# A helical minibinder against Cmr5

The starting design was a 63-residue minibinder that laid its first two helices against a mostly helical surface of Cmr5, a bacterial protein associated with the CRISPR type III-B/RAMP module. All structures and binding outcomes described here came from computation, and none was measured in an experiment.

Target sequence: MNMAQYTNLDIRCAELGRMLAQIQDDKNKPIEEKAINESLAVLEEQGPYAMFLYLRARHNNIAGKAGQHVYEFLKSVFDDKVDNESDILKAIKSLANSDLDDLLFARDLLRTALAYARYHLKAKSEGS

Starting binder sequence: EVSERDKYLLRTARKAFDRYMSKGKKSEKDKERFLSIAEFLADRAKDEEVAEEIEKLIEEVEQ

Here is the predicted structure of the unmutated complex.
Amino acid sequence: MNMAQYTNLDIRCAELGRMLAQIQDDKNKPIEEKAINESLAVLEEQGPYAMFLYLRARHNNIAGKAGQHVYEFLKSVFDDKVDNESDILKAIKSLANSDLDDLLFARDLLRTALAYARYHLKAKSEGS
Amino acid sequence: EVSERDKYLLRTARKAFDRYMSKGKKSEKDKERFLSIAEFLADRAKDEEVAEEIEKLIEEVEQ
Repeated sequence: MNMAQYTNLDIRCAELGRMLAQIQDDKNKPIEEKAINESLAVLEEQGPYAMFLYLRARHNNIAGKAGQHVYEFLKSVFDDKVDNESDILKAIKSLANSDLDDLLFARDLLRTALAYARYHLKAKSEGS
Repeated sequence: EVSERDKYLLRTARKAFDRYMSKGKKSEKDKERFLSIAEFLADRAKDEEVAEEIEKLIEEVEQ
């Protein structure tokens, strides 16, 4: 099997995690580990739609950038099941209306990416 | 014997396979998308028969 022809999706989740961990708001204030931890908790308890709604409500300074990164990621995985209009809430709604297994898969992918983001932010704050 | 999570992994792989195979014109990007999804799912299966079933789908697309 020629590994050079395939994009490893776990690596792509890791790259999304890195991008999320590098988010800064409009005042160049970096995203806090707390925002990632809360996102993971809401994702597990209530799902990805609730997670992004929570982000807009409680972490509005970074919610737009986070939503854009995740939208582009999900578009790359799900293609025509995600609208071309860049709106993470519409994208999640489209997946939920299409197939519940697709929504579950999106949750697995986001959990993986947020776990990577969390480790990136822990490494940054600890200096080690 | 097969866990509900492993059943979900296989279902998702089969749906992605069917979606890819149903396309009239299959691009290299379409192939890479399916393979990346299937590999991710296969890596997470704990039941060997489930992993083998997903690997069969991968082999079918690669031929």

At the centre of the site lay the target's Phe105, surrounded by binder Tyr8 and Thr12 from helix 1 and Ile37, Phe40 and Leu41 from helix 2. Around this core, the binder's arginines and Lys15 formed salt bridges with a rim of target aspartates: Asp10, Asp79, Asp99, Asp101, Asp102 and Asp108.

Each round made one replacement in the working design, meaning the best binder so far, and was judged against it.

## The central patch and its acidic rim

Round 1 made the replacement R19E in helix 1. Binder Arg19 had formed a salt bridge with target Asp102 while resting against the similarly charged Lys81. Predicted binding was essentially unchanged, and the starting design was kept. Glu19 paired with target Lys81, and binder Lys15 switched from Asp101 to Asp102, while binder Arg33 lost its polar links to Ser76 and Asp79. The gains and losses may have roughly cancelled.

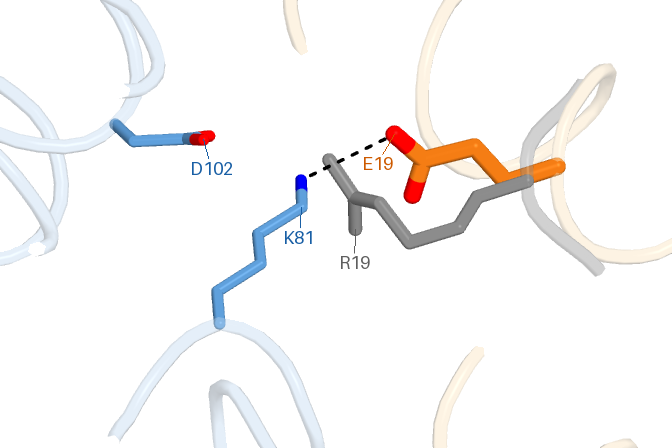
R19E near target Lys81 and Asp102, with the old side chain in gray, the new one in orange and target residues in blue. Here and below, any dashes link polar atoms that lie close in one sampled model; the text counts only contacts that most of the models share.

Round 2 tried Y8L, also in helix 1. Binder Tyr8 had lain against target Leu104 and Asp108, hydrogen bonding to Asp108 and to the backbone of Phe105. The variant scored far below the working design. It could not be placed reliably on the target, so there were no new contacts to inspect. Leucine kept the hydrophobic character, but probably lacked the reach and hydrogen bonding that tyrosine supplied.

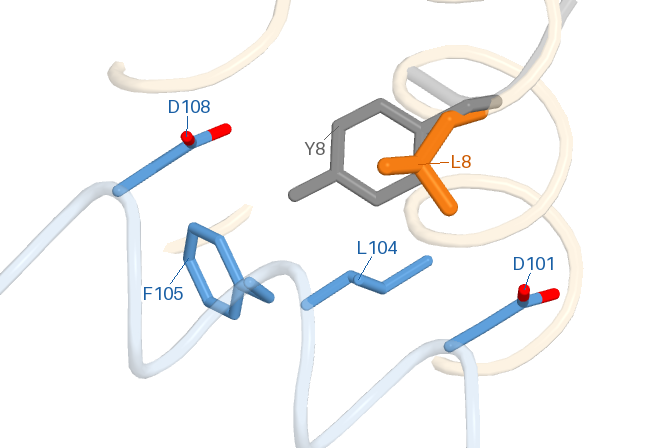
Y8L with target Asp101, Leu104, Phe105 and Asp108.

Round 3 turned to helix 2 with F40E. The ring of binder Phe40 had nestled among target Leu9, Asp10, Phe105 and Leu109. The modelled interface deteriorated sharply, and no dependable binding arrangement emerged. Losing the ring likely left a gap in this mostly nonpolar patch, where a carboxylate would also be costly to bury.

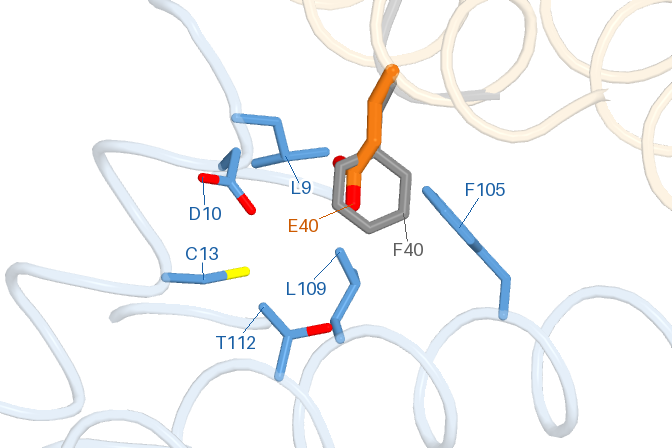
F40E laid onto the earlier design's pose, with target Leu9, Asp10, Phe105 and Leu109.

In round 4 the replacement was K15Y. Binder Lys15 had reached from helix 1 to lie along target Asp99, forming salt bridges with it and with Asp101. Predicted binding was greatly reduced, and the binder's position became uncertain. A neutral, rigid ring presumably could not stand in for a flexible positive side chain between these aspartates.

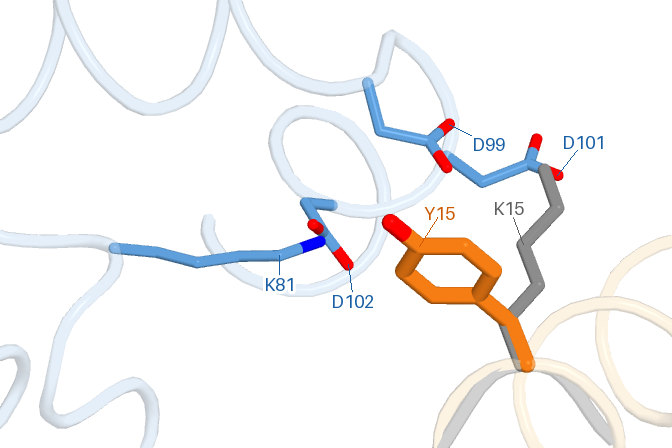
K15Y laid onto the earlier design's pose, with target Lys81, Asp99, Asp101 and Asp102.

Round 5 tested I37L in helix 2, where binder Ile37 had touched target Val77 and Phe105. This variant scored far below the working design and gave no trustworthy complex. Leucine and isoleucine are the same size but branch at different carbons, so the result suggested that shape mattered here as well as hydrophobicity.

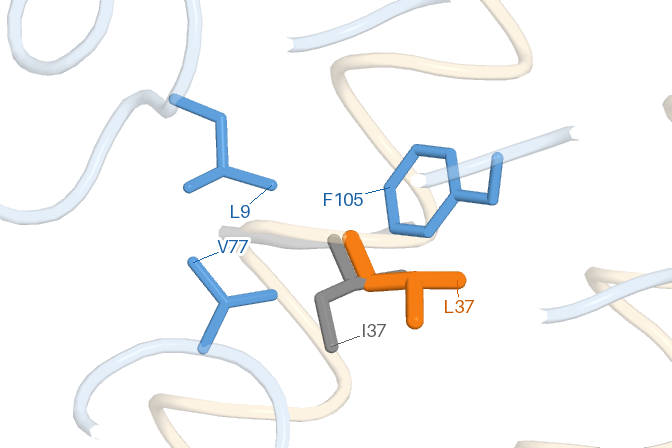
I37L with target Leu9, Val77 and Phe105.

Round 6 reversed a charge early in helix 1 with R5E. Binder Arg5 had made a salt bridge with target Asp108, although it also sat near the positive Arg111. Predicted binding was reduced. Glu5 now placed a negative charge beside Asp108, and exchanging attraction for repulsion probably outweighed a new contact between binder Glu39 and target Tyr6.

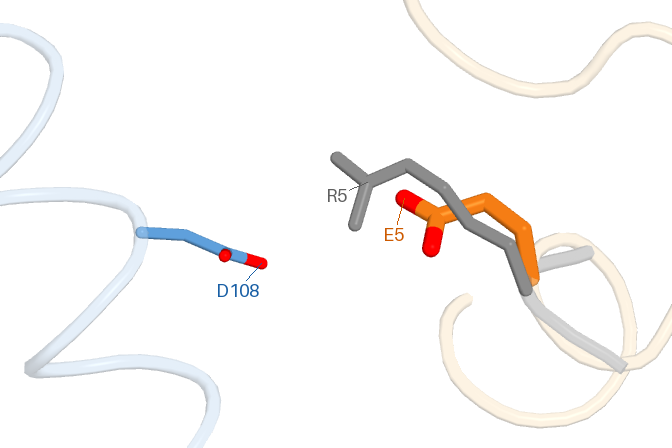
R5E with target Asp108.

Round 7 introduced L41F in helix 2, where binder Leu41 had leaned on target Phe105. The modelled interface deteriorated severely, leaving the binder without a well-defined placement. One possibility was that a bulky, wholly nonpolar ring fitted poorly among the side chains already gathered around Phe105.

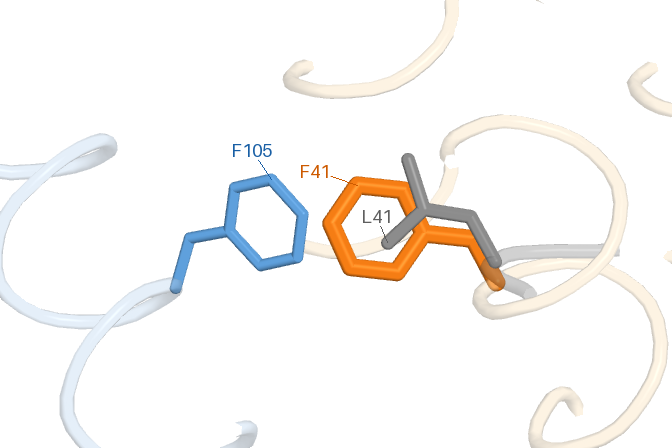
L41F with target Phe105.

Round 8 used F40Q to revisit the binder ring that sat among target Leu9, Asp10, Phe105 and Leu109. The variant scored far below the working design, with no convincing docked structure. Since neutral glutamine fared poorly just as glutamate had, loss of the large hydrophobic ring was a likelier explanation than charge alone.

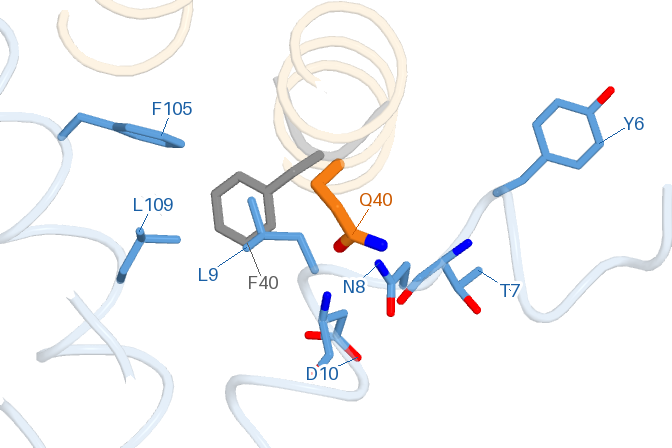
F40Q with nearby target residues, including Leu9, Asp10, Phe105 and Leu109.

Round 9 made R44W farther along helix 2, where binder Arg44 had paired with target Asp10. Predicted binding was much reduced, and the complex was too uncertain to interpret. Tryptophan offered more surface but no positive charge, so the lost salt bridge, perhaps with the added bulk, was a plausible cause.

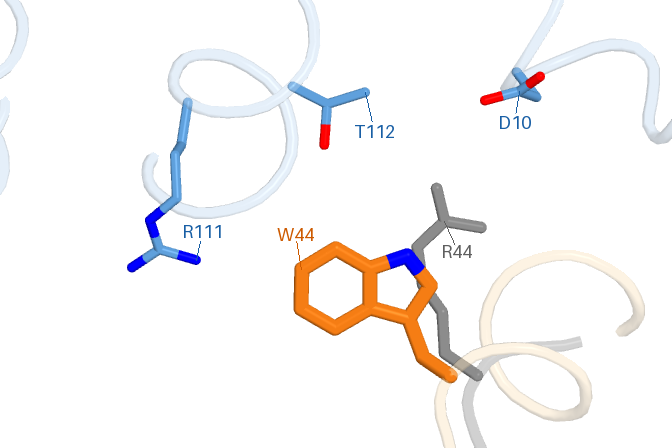
R44W with target Asp10, Arg111 and Thr112.

Round 10 tried Y8M, again replacing the binder tyrosine that contacted target Leu104, Phe105 and Asp108. The modelled interface deteriorated, though less than it had with leucine. Met8 still touched Leu104 but made none of tyrosine's hydrogen bonds. Its longer, flexible chain may have preserved some packing that leucine could not.

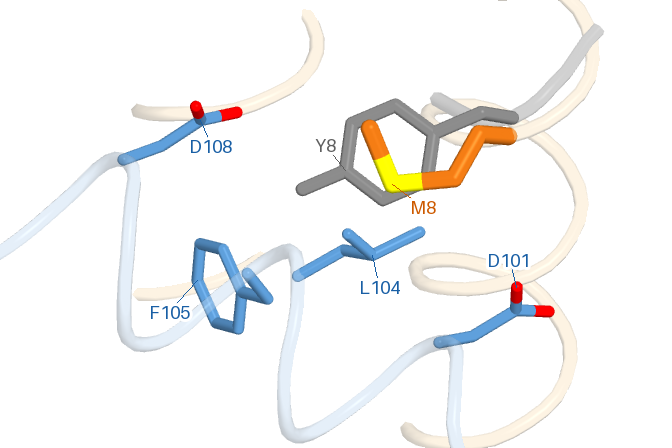
Y8M with target Asp101, Leu104, Phe105 and Asp108.

Round 11 tried L41H, again replacing the binder leucine beside target Phe105. The variant scored above the working design and took its place. His41 still rested against Phe105, and the differences appeared elsewhere. Binder Tyr8 gained contact with target Asp101 and a hydrogen bond to the Leu104 backbone. Binder Arg33 gained a hydrogen bond to the target's Val77 backbone but lost its salt bridge with Asp79. Binder Arg19 and Ile37 no longer packed against target Lys81 and Val77, respectively.

Histidine is smaller and more polar than phenylalanine, and its flat ring may have suited this spot better than either purely hydrophobic side chain. Its own contacts did not explain the gain.

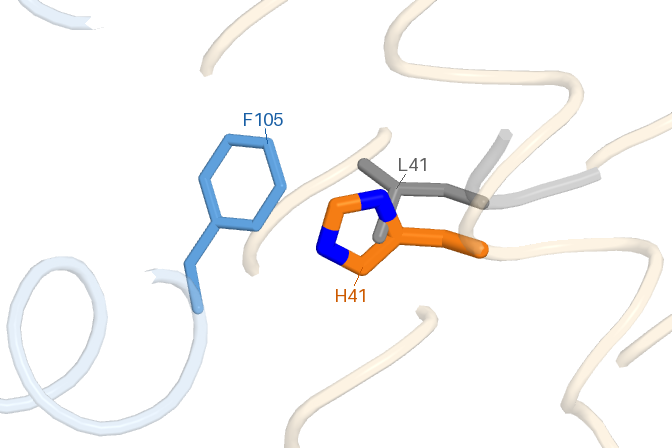
L41H with target Phe105.

## The near end of helix 2

Round 12 added E32I to the working design, which now carried His41. Binder Glu32 had only grazed target Tyr6. Predicted binding was greatly reduced, and no reliable pose was found. So faint a contact did not account for the loss, although a β-branched hydrophobic residue might have unsettled this part of the helix.

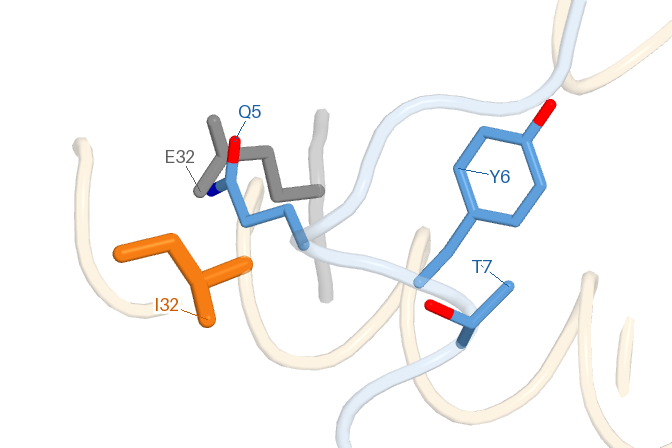
E32I with target Gln5, Tyr6 and Thr7.

Round 13 changed the next residue with R33Y. Binder Arg33 had been hydrogen bonded to the backbone of target Val77. The variant scored far below the working design. The binder adopted a different pose, in which Tyr33 hydrogen bonded to the backbone of target Ala50 and lay against Leu53 and Tyr54. These contacts were outside the original site, suggesting that arginine had helped to hold the binder's orientation.

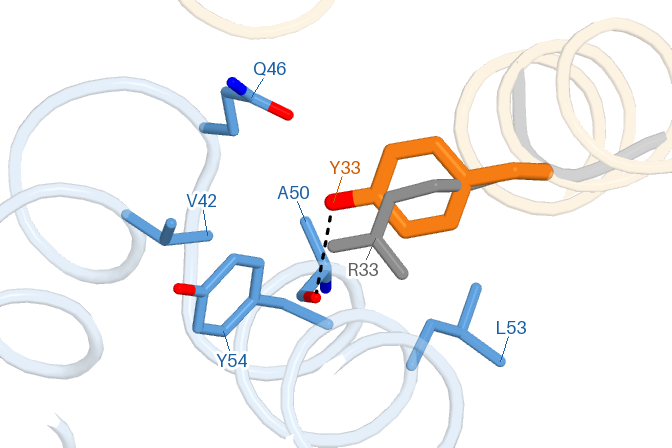
R33Y with the old binder laid onto the new pose, showing target Ala50, Leu53 and Tyr54.

## Helix 1 and the supporting third helix

Round 14 tested L9F in helix 1, where binder Leu9 had made only marginal contact with target Asp108. The modelled interface deteriorated badly, and the binder's location was left in doubt. The contacts offered little explanation, but the larger ring may have disturbed packing within the binder itself.

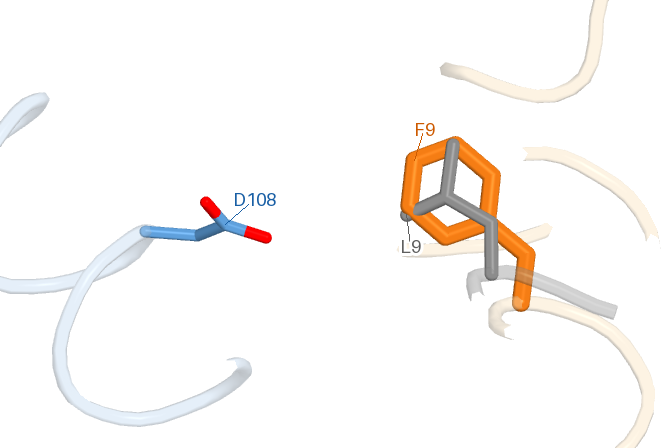
L9F with target Asp108.

Round 15 made E49D in helix 3, where binder Glu49 had no consistent contact with the target. Predicted binding was reduced. Asp49 did not engage the target either, so the interface gave no direct reason. Aspartate generally favors helices less than glutamate does, which could have weakened the scaffold.

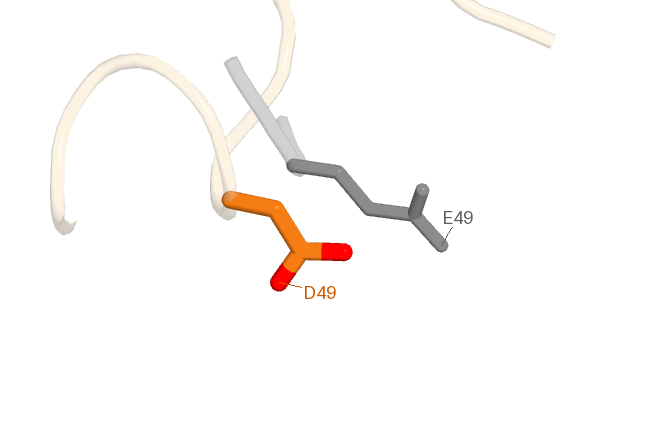
E49D, with no target residue close enough to be drawn.

Round 16 brought T12Y to helix 1, where binder Thr12 had touched target Phe105. The variant scored far above the working design and was carried forward. Tyr12 kept the Phe105 contact, extended across target Asp101 and Asp102, and hydrogen bonded to Asp102. Tyrosine likely suited this boundary because its ring could cover the central patch while its hydroxyl met the acidic rim.

That gain apparently outweighed several costs. Binder Tyr8 lost its packing against target Phe105 and its hydrogen bonds to Asp108 and the Leu104 backbone, and binder Arg5 came near the target's positive Arg107.

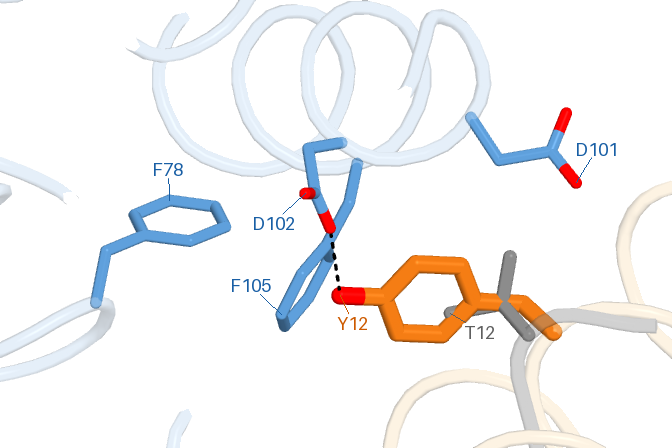
T12Y with target Phe78, Asp101, Asp102 and Phe105.

## The interface as a whole

The best design overall carried T12Y/L41H. It scored far above the starting design, and its interface was predicted with confidence.

Final binder sequence: EVSERDKYLLRYARKAFDRYMSKGKKSEKDKERFLSIAEFHADRAKDEEVAEEIEKLIEEVEQ

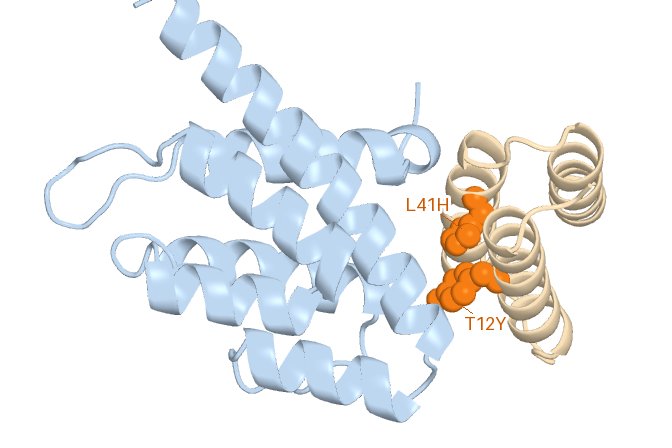
The whole final complex, with the target in pale blue, the binder in pale orange and the side chains changed by T12Y/L41H as orange spheres.

The predictions favored a binder that enclosed target Phe105 with closely fitted side chains. On helix 2, this meant a hydrophobic ring at position 40, isoleucine's branching at 37, and histidine in preference to leucine or phenylalanine at 41. On helix 1, it meant tyrosines at 8 and 12, each combining packing with hydrogen bonding.

Around that core, the predictions favored long, positive side chains facing the target's aspartates: binder Arg5 at Asp108, Lys15 at Asp99 and Asp101, and Arg44 at Asp10. Binder Arg11 also paired with Asp101, though it was never varied. Arginine was preferred to tyrosine at binder position 33, beside the target's Val77 backbone. Position 19, which faced both positive and negative target residues, tolerated a charge reversal.

The changes to avoid, according to these predictions, were exchanging the rings at binder positions 8 and 40 for non-aromatic side chains, putting aromatics in place of Lys15 or Arg44, and placing an acid at position 5. Even small changes in shape, or replacements at positions with little target contact such as 9, 32 and 49, could reduce predicted binding.